# Side-chain swaps in a nanobody against a bacterial acylphosphatase

The target is a bacterial acylphosphatase, a small enzyme that hydrolyses acyl phosphates. The site spans a helix, the loop leading into it and a strand near the end of the chain, and it mixes hydrophobic side chains with arginines. The binder is a 118-residue nanobody. All structures and binding outcomes here are computed predictions, with no experimental measurement behind them.

Target sequence: MQDGPRTSLQARIQGRVQGVGFRFFVLREARGLGLTGTVANRPDGSVEVKAAGGREALEELLGRLRRGPTLSRVDHVEVQWDIPLPDMSEFTIEF

Starting nanobody: QVQLVESGGGLVQAGGSLRLSCAASGSTFSFFATGWYRQAPGKQRDFLAVILVDGITSYADSVKGRFTISRDNAKNTAYLQMNSLKVEDTAVYYCAAGDEDTDTLNYWGQGTQVTVSS

Here is the predicted structure of the unmutated complex.
């Protein structure tokens, strides 16, 4: 039974965001919100998050991404909603 | 700071199981994320699994459902249970650990060989 309409987002987080625990932070927050998806570092220094789930949970995740973990400085978050994503059964981290 | 020693590798038949151990000394695992990687000859080192301080885990797709990472803080030891082993799982397996504040696993063991025969 679904908990309301599912949707998705892709976020690109820019700033001092790599090497500051961001991927582990996202893994914990997304799992706690019941979201599926992935988090990865990108070669340009950004962090990329792809997430699927309920709209309210995704909005909460996005707010947490804009704050980031304690050691980060989030300068910009680019968001694209309703991105087609493969079916994912959990939230995972890419190394 | 911290030293990691893997054990439990060896020769195993395809379809079999093996449990690897990673013992830490010089510090406790309770403050570190811990992960497992492997490297086959001539290939890049591949991520397999990570366990965070609070017990959250993440797995590479290639091993999901077959491998399980766990940790026993009282023994200062992490484990990788490997089931349904395949010939392509043959590799040197490495334990790694690091501060969660960096999400980078900077401490590495020497590795333990796993050979899966058909």
């Amino acid at each position: 039974m679904q908990d309301g309409p599912r949707t998705s987002l892709q976020a690109r987080i820019q700033g001092r965001v790599q090497g500051v625990g961001f991927r582990f932070f996202v893994l914990r927050e997304a799992r706690g919100l019941g979201l599926t998806g992935t988090v990865a570092n990108r070669p340009d220094g950004s962090v990329e998050v792809k997430a699927a789930g309920g709209r309210e949970a995704l909005e909460e995740l996005l707010g947490r991404l804009r704050r980031g973990p304690t050691l980060s400085r989030v300068d910009h978050v680019e968001v694209q909603w309703d991105i087609p994503l493969p079916d994912m059964s959990e939230f995972t981290i890419e190394f | 700071q911290v030293q990691l020693v893997e054990s439990g590798g060896g020769l195993v038949q395809a379809g079999g199981s093996l449990r690897l151990s990673c013992a830490a000394s010089g510090s406790t695992f309770s403050f570190f994320a811990t992960g497992w990687y492997r490297q086959a000859p001539g290939k890049q080192r591949d991520f397999l699994a990570v366990i965070l301080v609070d017990g959250i885990t993440s797995y590479a797709d290639s091993v999901k459902g077959r491998f399980t990472i766990s940790r026993d803080n009282a023994k200062n030891t992490a484990y990788l249970q490997m089931n349904s082993l395949k010939v392509e799982d043959t590799a040197v397996y490495y334990c790694a650990a690091g501060d969660e504040d960096t999400d980078t696993l900077n401490y590495w063991g020497q590795g333990t060989q796993v050979t899966v025969s058909s």

Numbering runs sequentially along each chain and follows no antibody scheme. At the start, the nanobody's CDR2 lies against the target helix at Phe24, Leu27, Arg28 and Arg31. CDR3 covers target Gly21 to Phe24 and reaches Arg28 and Leu71, while the framework meets target Glu90 and Phe95. Each step makes swaps in the best design so far, the incumbent, and is judged against it.

Step 1. Two CDR2 swaps come together: leucine 52 to lysine and threonine 57 to arginine. The modelled interface deteriorates sharply, and the starting design remains the incumbent. Leu52 rests on target Phe24 and Leu27, and the backbone of Thr57 hydrogen-bonds to target Arg31. The variant has no reliable placement, so its contacts cannot be read. Extra positive charge near the target's arginines is a plausible problem, but either swap could be responsible.

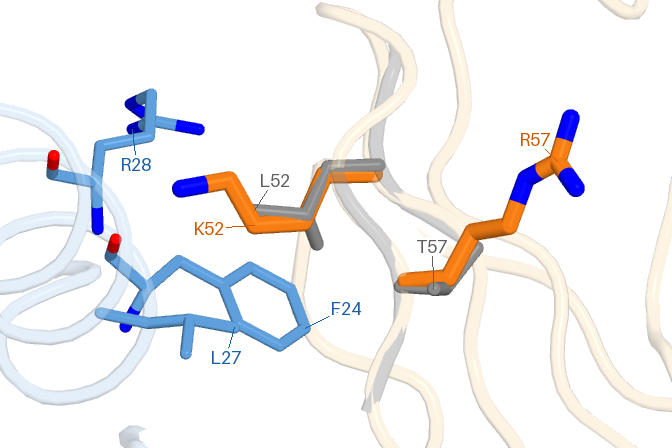
Leucine 52 to lysine and threonine 57 to arginine, overlaid on the earlier pose near target Phe24, Leu27 and Arg28, with old side chains gray, new ones orange and target residues blue. Here and below, any dashes link polar atoms that lie close in one sampled model; the text goes by what most predictions agree on, which may be fewer bonds.

Step 2. Changing leucine 52 to tyrosine in CDR2 is expected to hurt binding badly, and the swap is dropped. The model finds no dependable arrangement for the complex. Tyrosine is longer, flatter and more polar than leucine, and may not fit the space beside target Phe24 and Leu27.

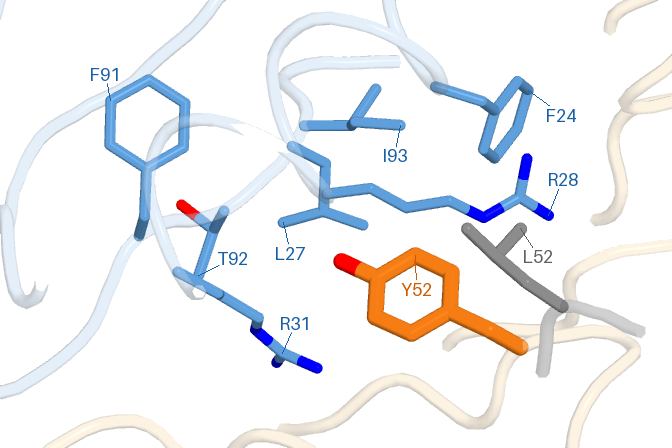
Leucine 52 to tyrosine, with target Phe24, Leu27, Arg28 and Arg31.

Step 3. This step changes isoleucine 56 to tryptophan in CDR2 and threonine 102 to valine in CDR3. The modelled interface deteriorates greatly, so neither is kept. Trp56 still lies on target Leu27 and Arg31 but gives up isoleucine's contact with Arg28. Val102, like the threonine, only grazes target residues 19 to 21. Elsewhere, nanobody Tyr37 and Leu105 replace Phe47 against target Phe95, Val50 leaves target Phe24, and Thr57 loses its bond to target Arg31. The bulky ring may shift the whole binder, though its effect is not isolated.

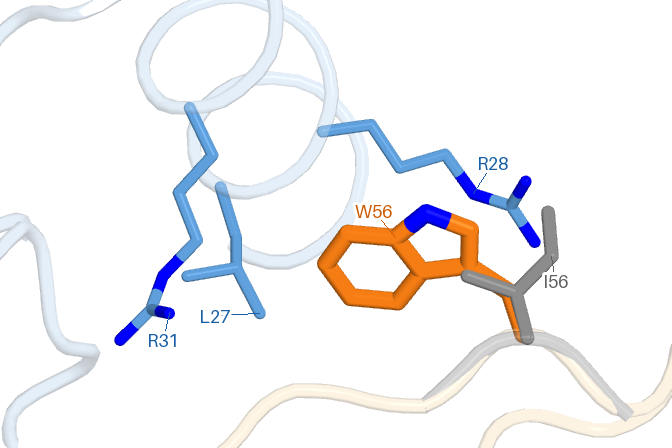
Isoleucine 56 to tryptophan, with the old binder overlaid on the new pose beside target Leu27, Arg28 and Arg31.

Step 4. In CDR2, the swaps are leucine 52 to isoleucine and serine 58 to glutamate. The pair is expected to hurt severely and is discarded. In the incumbent, Ser58 touches target Leu27 and hydrogen-bonds to the backbone of target Ile93; the variant's position is too uncertain to compare. Glutamate may be too long for that spot and cannot donate serine's hydrogen bond. Isoleucine, which branches closer to the backbone than leucine, could also pack poorly.

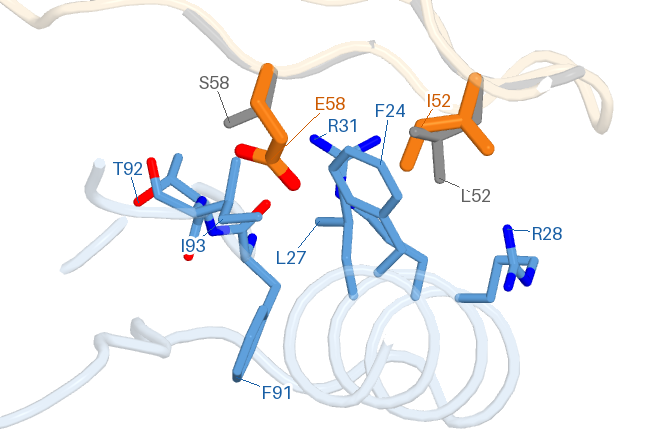
Serine 58 to glutamate and leucine 52 to isoleucine, overlaid on the earlier pose with target Phe24, Leu27 and Ile93.

Step 5. CDR3 takes two swaps, glutamate 100 to tryptophan and threonine 102 to leucine. A large deterioration of the modelled interface follows, and the incumbent stands. Glu100 leans on target Phe24 and forms a salt bridge with target Arg28, whereas Thr102 is peripheral. No trustworthy pose emerges. Removing the charge partner of Arg28 is a reasonable suspect, but Leu102 may contribute.

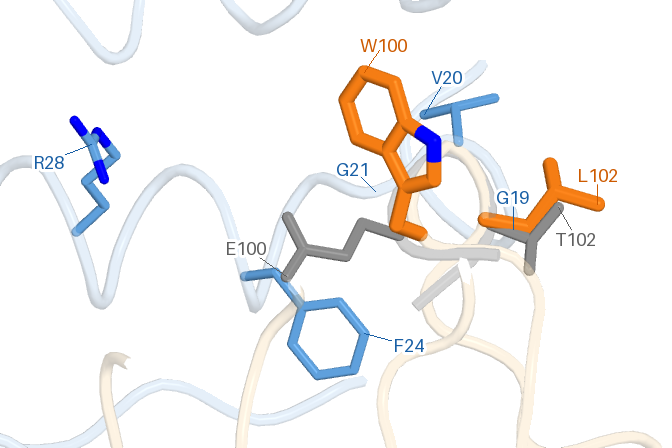
Glutamate 100 to tryptophan and threonine 102 to leucine, with target Gly19, Val20, Gly21, Phe24 and Arg28.

Step 6. With aspartate 103 to alanine in CDR3, the modelled interface deteriorates steeply, and the aspartate stays. Asp103 nestles against target Gly21, Arg23 and Phe24. It hydrogen-bonds to the backbone of target Phe22 and Arg23, and engages the Arg23 side chain through both a salt bridge and its own backbone. Alanine keeps only the Phe24 contact. The first turn of a helix exposes backbone NH groups, which a short carboxylate is well suited to cap, and that probably explains the cost.

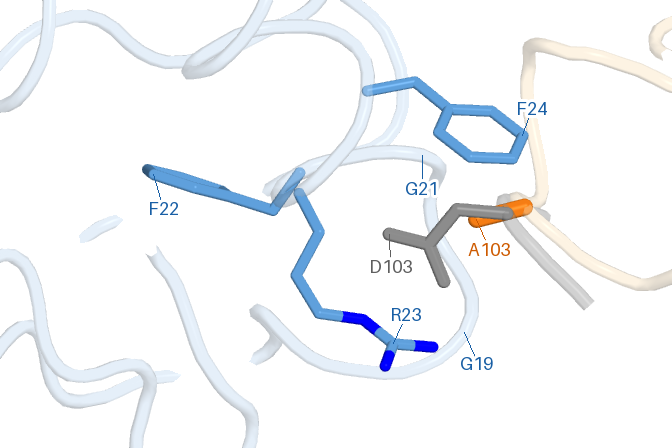
Aspartate 103 to alanine, with target Gly21, Phe22, Arg23 and Phe24.

Step 7. Next comes aspartate 103 to threonine. It is expected to hurt a great deal and is rejected. Threonine preserves the packing on target Gly21, Arg23 and Phe24 and hydrogen-bonds to the Gly21 backbone, but the salt bridge and the original hydrogen bonds vanish. Similar size and a hydroxyl apparently cannot stand in for the carboxylate.

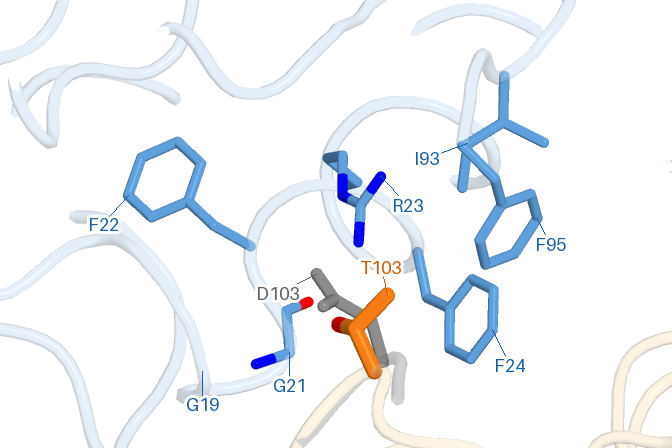
Aspartate 103 to threonine, with target Gly21, Phe22, Arg23 and Phe24.

Step 8. The swaps are threonine 57 to alanine in CDR2 and aspartate 101 to tryptophan in CDR3. The modelled interface improves, and the variant becomes the incumbent. Ala57 retains the hydrogen bond to target Arg31, and Trp101 the one to the target Gly21 backbone. Both bonds use the nanobody's main chain, which leaves the side chains freer to vary. Trp101 lies on target Leu71, as aspartate did, and a hydrophobic ring is plausibly the better neighbour for a leucine. The gain can be credited only to the pair.

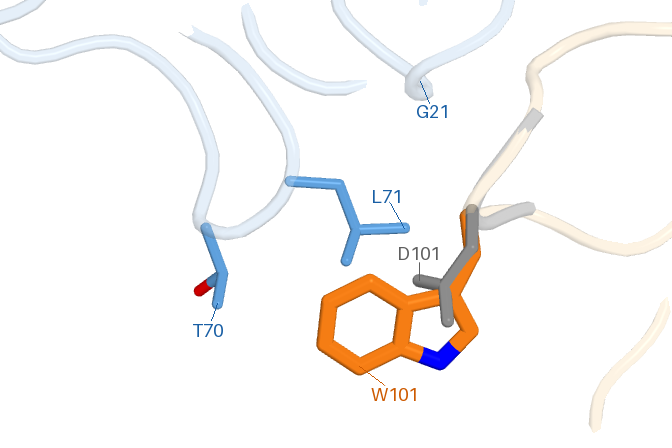
Aspartate 101 to tryptophan, with target Gly21, Thr70 and Leu71.

Step 9. Within CDR3, aspartate 103 to asparagine is paired with leucine 105 to proline. The modelled interface deteriorates heavily, leaving the step 8 design in place. The nanobody has no well-defined position on the target. Asparagine lacks the charge that pairs with target Arg23, while proline, replacing a leucine that only brushes target Phe24 and Phe95, may distort the loop. Either could account for the loss.

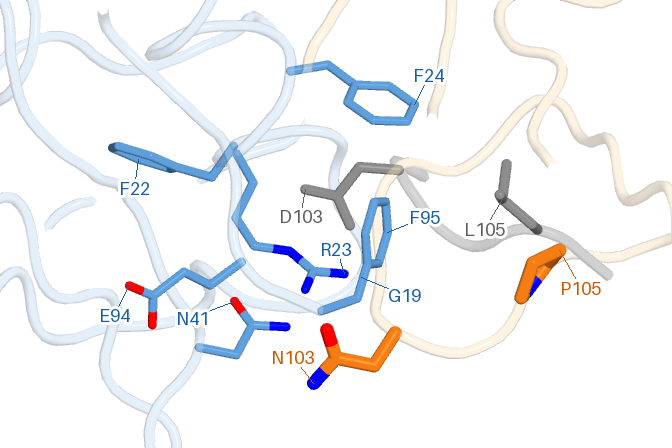
Aspartate 103 to asparagine and leucine 105 to proline, overlaid on the earlier pose with target Phe22, Arg23, Phe24 and Phe95.

Step 10. Changing leucine 105 to isoleucine in CDR3 is expected to hurt substantially, so leucine is retained. Ile105 sits more fully on target Phe95 than leucine did. Nanobody Ser58 gains a hydrogen bond to the target Phe91 backbone and the Tyr59 backbone gains one to target Glu90, while Val50 loses target Phe24. These contacts do not readily explain so large a decline.

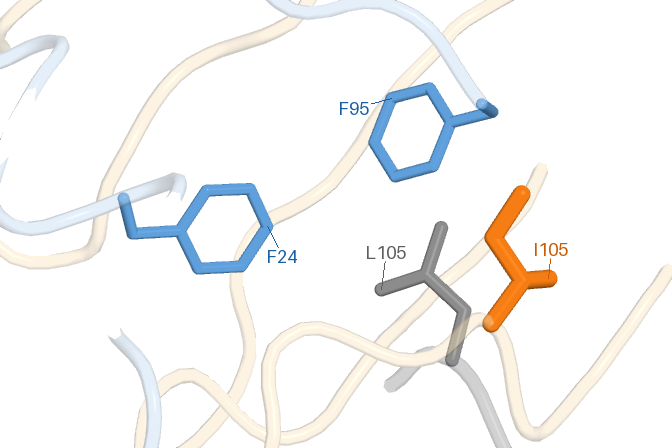
Leucine 105 to isoleucine, with target Phe24 and Phe95.

Step 11. The swap is glutamate 100 to aspartate in CDR3. It is expected to help, and joins Ala57 and Trp101 in the incumbent. The shorter acid gives up target Phe24 but keeps the salt bridge to target Arg28. Meanwhile nanobody Asp54 gains packing against Arg28, and Leu105 settles on target Phe95. A shorter, less flexible side chain may hold the same charge pair while letting its neighbours sit closer.

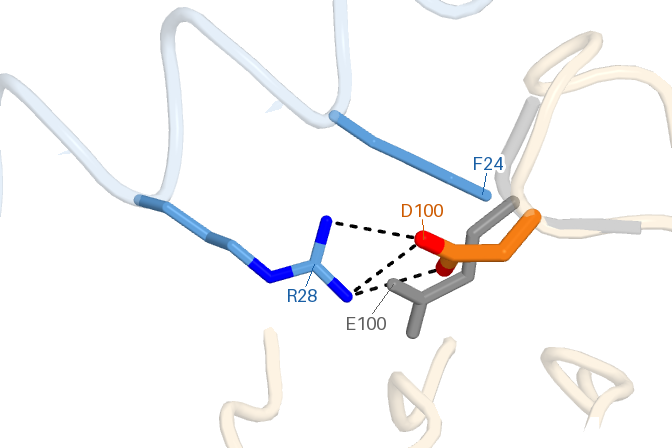
Glutamate 100 to aspartate, with target Phe24 and Arg28.

Step 12. After aspartate 54 to tryptophan in CDR2, the modelled interface deteriorates drastically, and the swap is abandoned. In the incumbent, Asp54 rests against target Arg28 and forms a salt bridge with it. With tryptophan the model cannot place the nanobody reliably. A large neutral ring seems a poor replacement for a compact acid here.

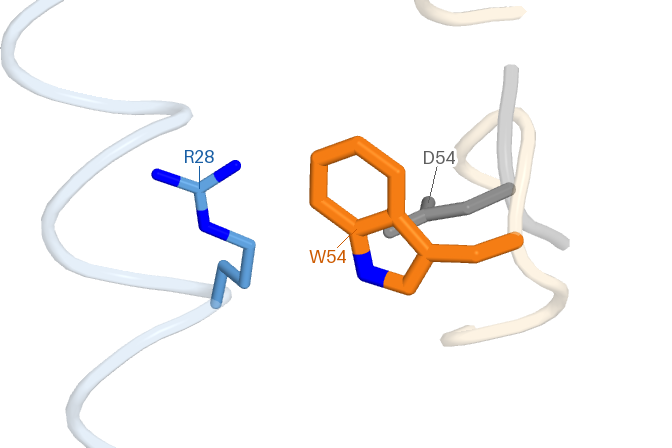
Aspartate 54 to tryptophan, with target Arg28.

Step 13. This step combines isoleucine 56 to leucine in CDR2 with aspartate 99 to lysine in CDR3. The modelled interface improves, and both enter the incumbent. Ile56 lies on target Leu27 and Arg28, and Leu56 extends that coverage to Arg31, whose aliphatic stem can suit a hydrophobic partner. Asp99 only skims target Phe24, and Lys99 has no lasting contact. Nanobody Asp54 loses its packing on target Arg28 but keeps the salt bridge. Leucine offers the more visible explanation, although an indirect effect of lysine remains possible.

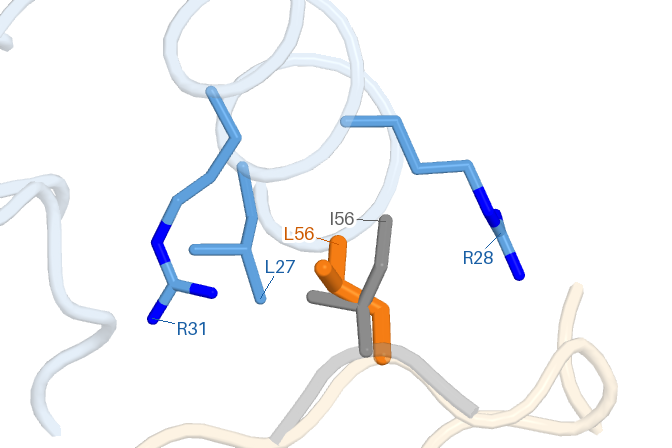
Isoleucine 56 to leucine, with target Leu27, Arg28 and Arg31.

Step 14. Here alanine 33 to proline in CDR1 accompanies alanine 57 to threonine in CDR2, which restores the starting residue. Together they are expected to hurt markedly, and both alanines stay. Pro33 still touches target Phe24, and the Thr57 backbone still bonds to target Arg31, so the contacts give no explanation. Proline might strain the backbone, but the swaps are not separated.

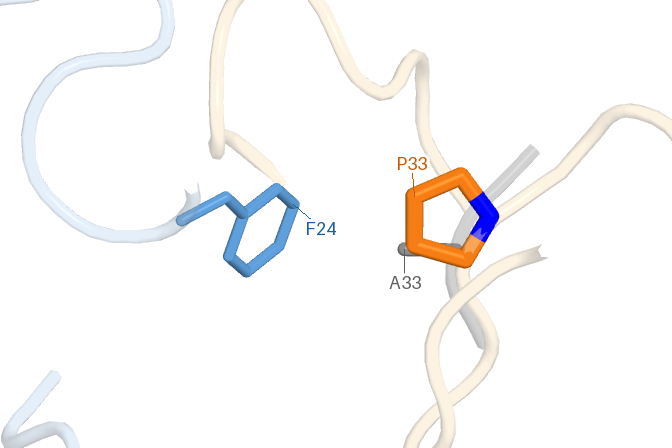
Alanine 33 to proline, with target Phe24.

Step 15. Adjacent CDR2 positions change: valine 53 to tryptophan and aspartate 54 to glutamine. The modelled interface deteriorates by a wide margin, and the incumbent holds. Val53 grazes target Arg28 and Asp54 forms a salt bridge with it, but neither replacement keeps a stable contact. Nanobody Leu52 also loses target Leu27 and Arg28, and Asp100 loses its salt bridge. Lost charge, added bulk or both appear to loosen the whole cluster around Arg28.

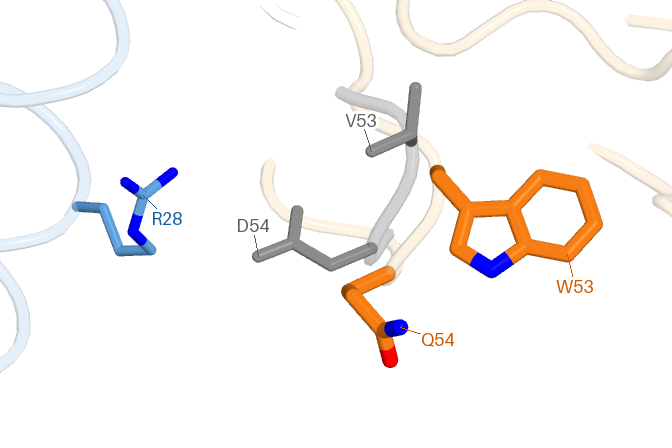
Aspartate 54 to glutamine and valine 53 to tryptophan, with target Arg28.

Step 16. The swaps are leucine 52 to aspartate in CDR2 and aspartate 103 to leucine in CDR3. They are expected to hurt profoundly and are not carried forward. No credible pose is found. An acid replaces the leucine lying on target Phe24, Leu27 and Arg28, and a hydrocarbon replaces the acid paired with target Arg23. The composition is unchanged, but each group probably faces an unsuitable surface.

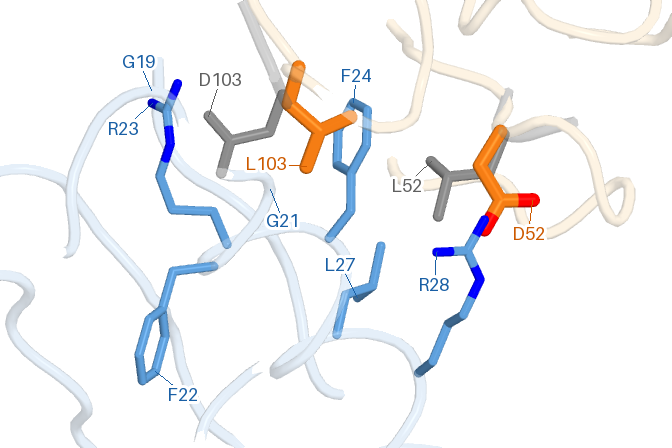
Aspartate 103 to leucine and leucine 52 to aspartate, overlaid on the earlier pose with target Arg23, Phe24, Leu27 and Arg28.

Step 17. With aspartate 54 to glutamate in CDR2, the modelled interface deteriorates strongly, and aspartate remains. Glu54 keeps the salt bridge to target Arg28, but nanobody Asp100 loses its own. Leu52 also comes off target Leu27, and framework Lys64 stops packing on target Glu90. The extra methylene may displace the arginine or the binder, suggesting that length matters as well as charge.

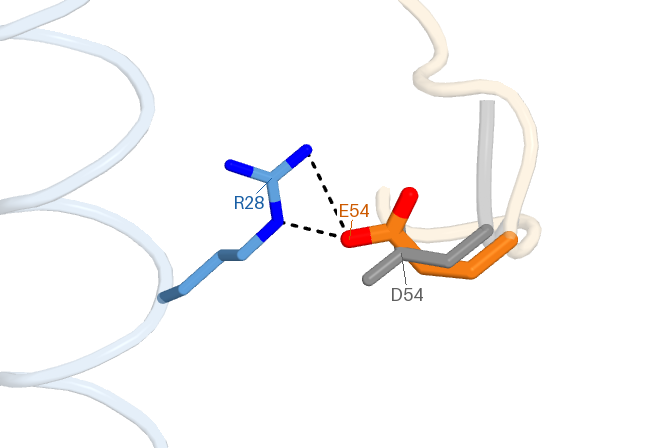
Aspartate 54 to glutamate, with target Arg28.

Step 18. The swap leucine 52 to tyrosine is tried on the current incumbent. It is expected to hurt badly and is set aside. As in step 2, the complex has no dependable pose. The intervening swaps do not seem to have made room for a ring where leucine meets target Phe24, Leu27 and Arg28.

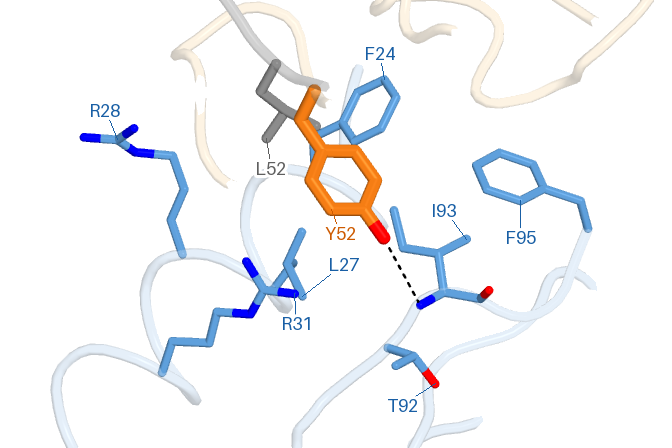
Leucine 52 to tyrosine, with target Phe24, Leu27, Arg28 and Arg31.

The best design overall is the one from step 13. It carries Leu56, Ala57, Lys99, Asp100 and Trp101. Its modelled interface is well defined and greatly improved over the start.

Final nanobody: QVQLVESGGGLVQAGGSLRLSCAASGSTFSFFATGWYRQAPGKQRDFLAVILVDGLASYADSVKGRFTISRDNAKNTAYLQMNSLKVEDTAVYYCAAGKDWTDTLNYWGQGTQVTVSS

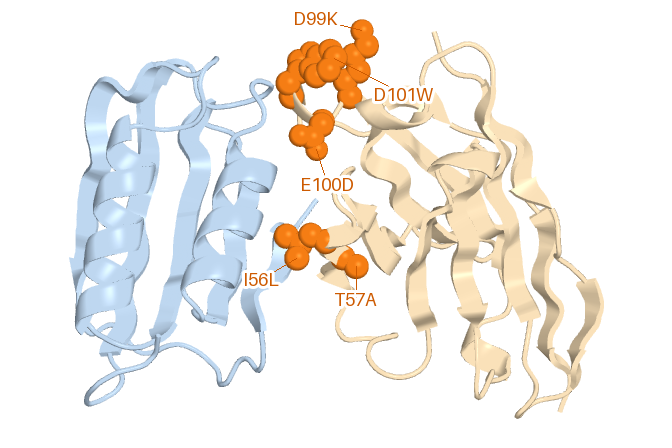
The final complex, with the target pale blue, the nanobody pale orange and the side chains that differ from the start as orange spheres.

Against this target, the predictions favor short acids facing the helix arginines. Nanobody Asp103 caps the start of the target helix and pairs with Arg23, while Asp54 and Asp100 share target Arg28. At nanobody positions 54 and 100, aspartate does better than glutamate.

On the helix's hydrophobic face, they favor leucine at nanobody positions 52 and 56, covering target Phe24, Leu27 and the neighbouring arginines, with Ala33 beside Phe24. Nanobody Phe47, Val50 and Leu105 gather on target Phe95. The model also retains the Ser58 hydrogen bond to target Ile93 and the Lys64 salt bridge to target Glu90. Positions 57 and 101 hydrogen-bond through their backbones, and the preferred combination is Ala57 with Trp101, whose ring meets target Leu71.

The predictions argue against neutral residues at position 103, tyrosine at 52, tryptophan or glutamate at 54, and isoleucine at 105. Variants with prolines, or with other bulky or newly charged residues in CDR2, also fare poorly in the model, though only as paired swaps. Near the target helix, even a conservative swap needs checking for length and branching.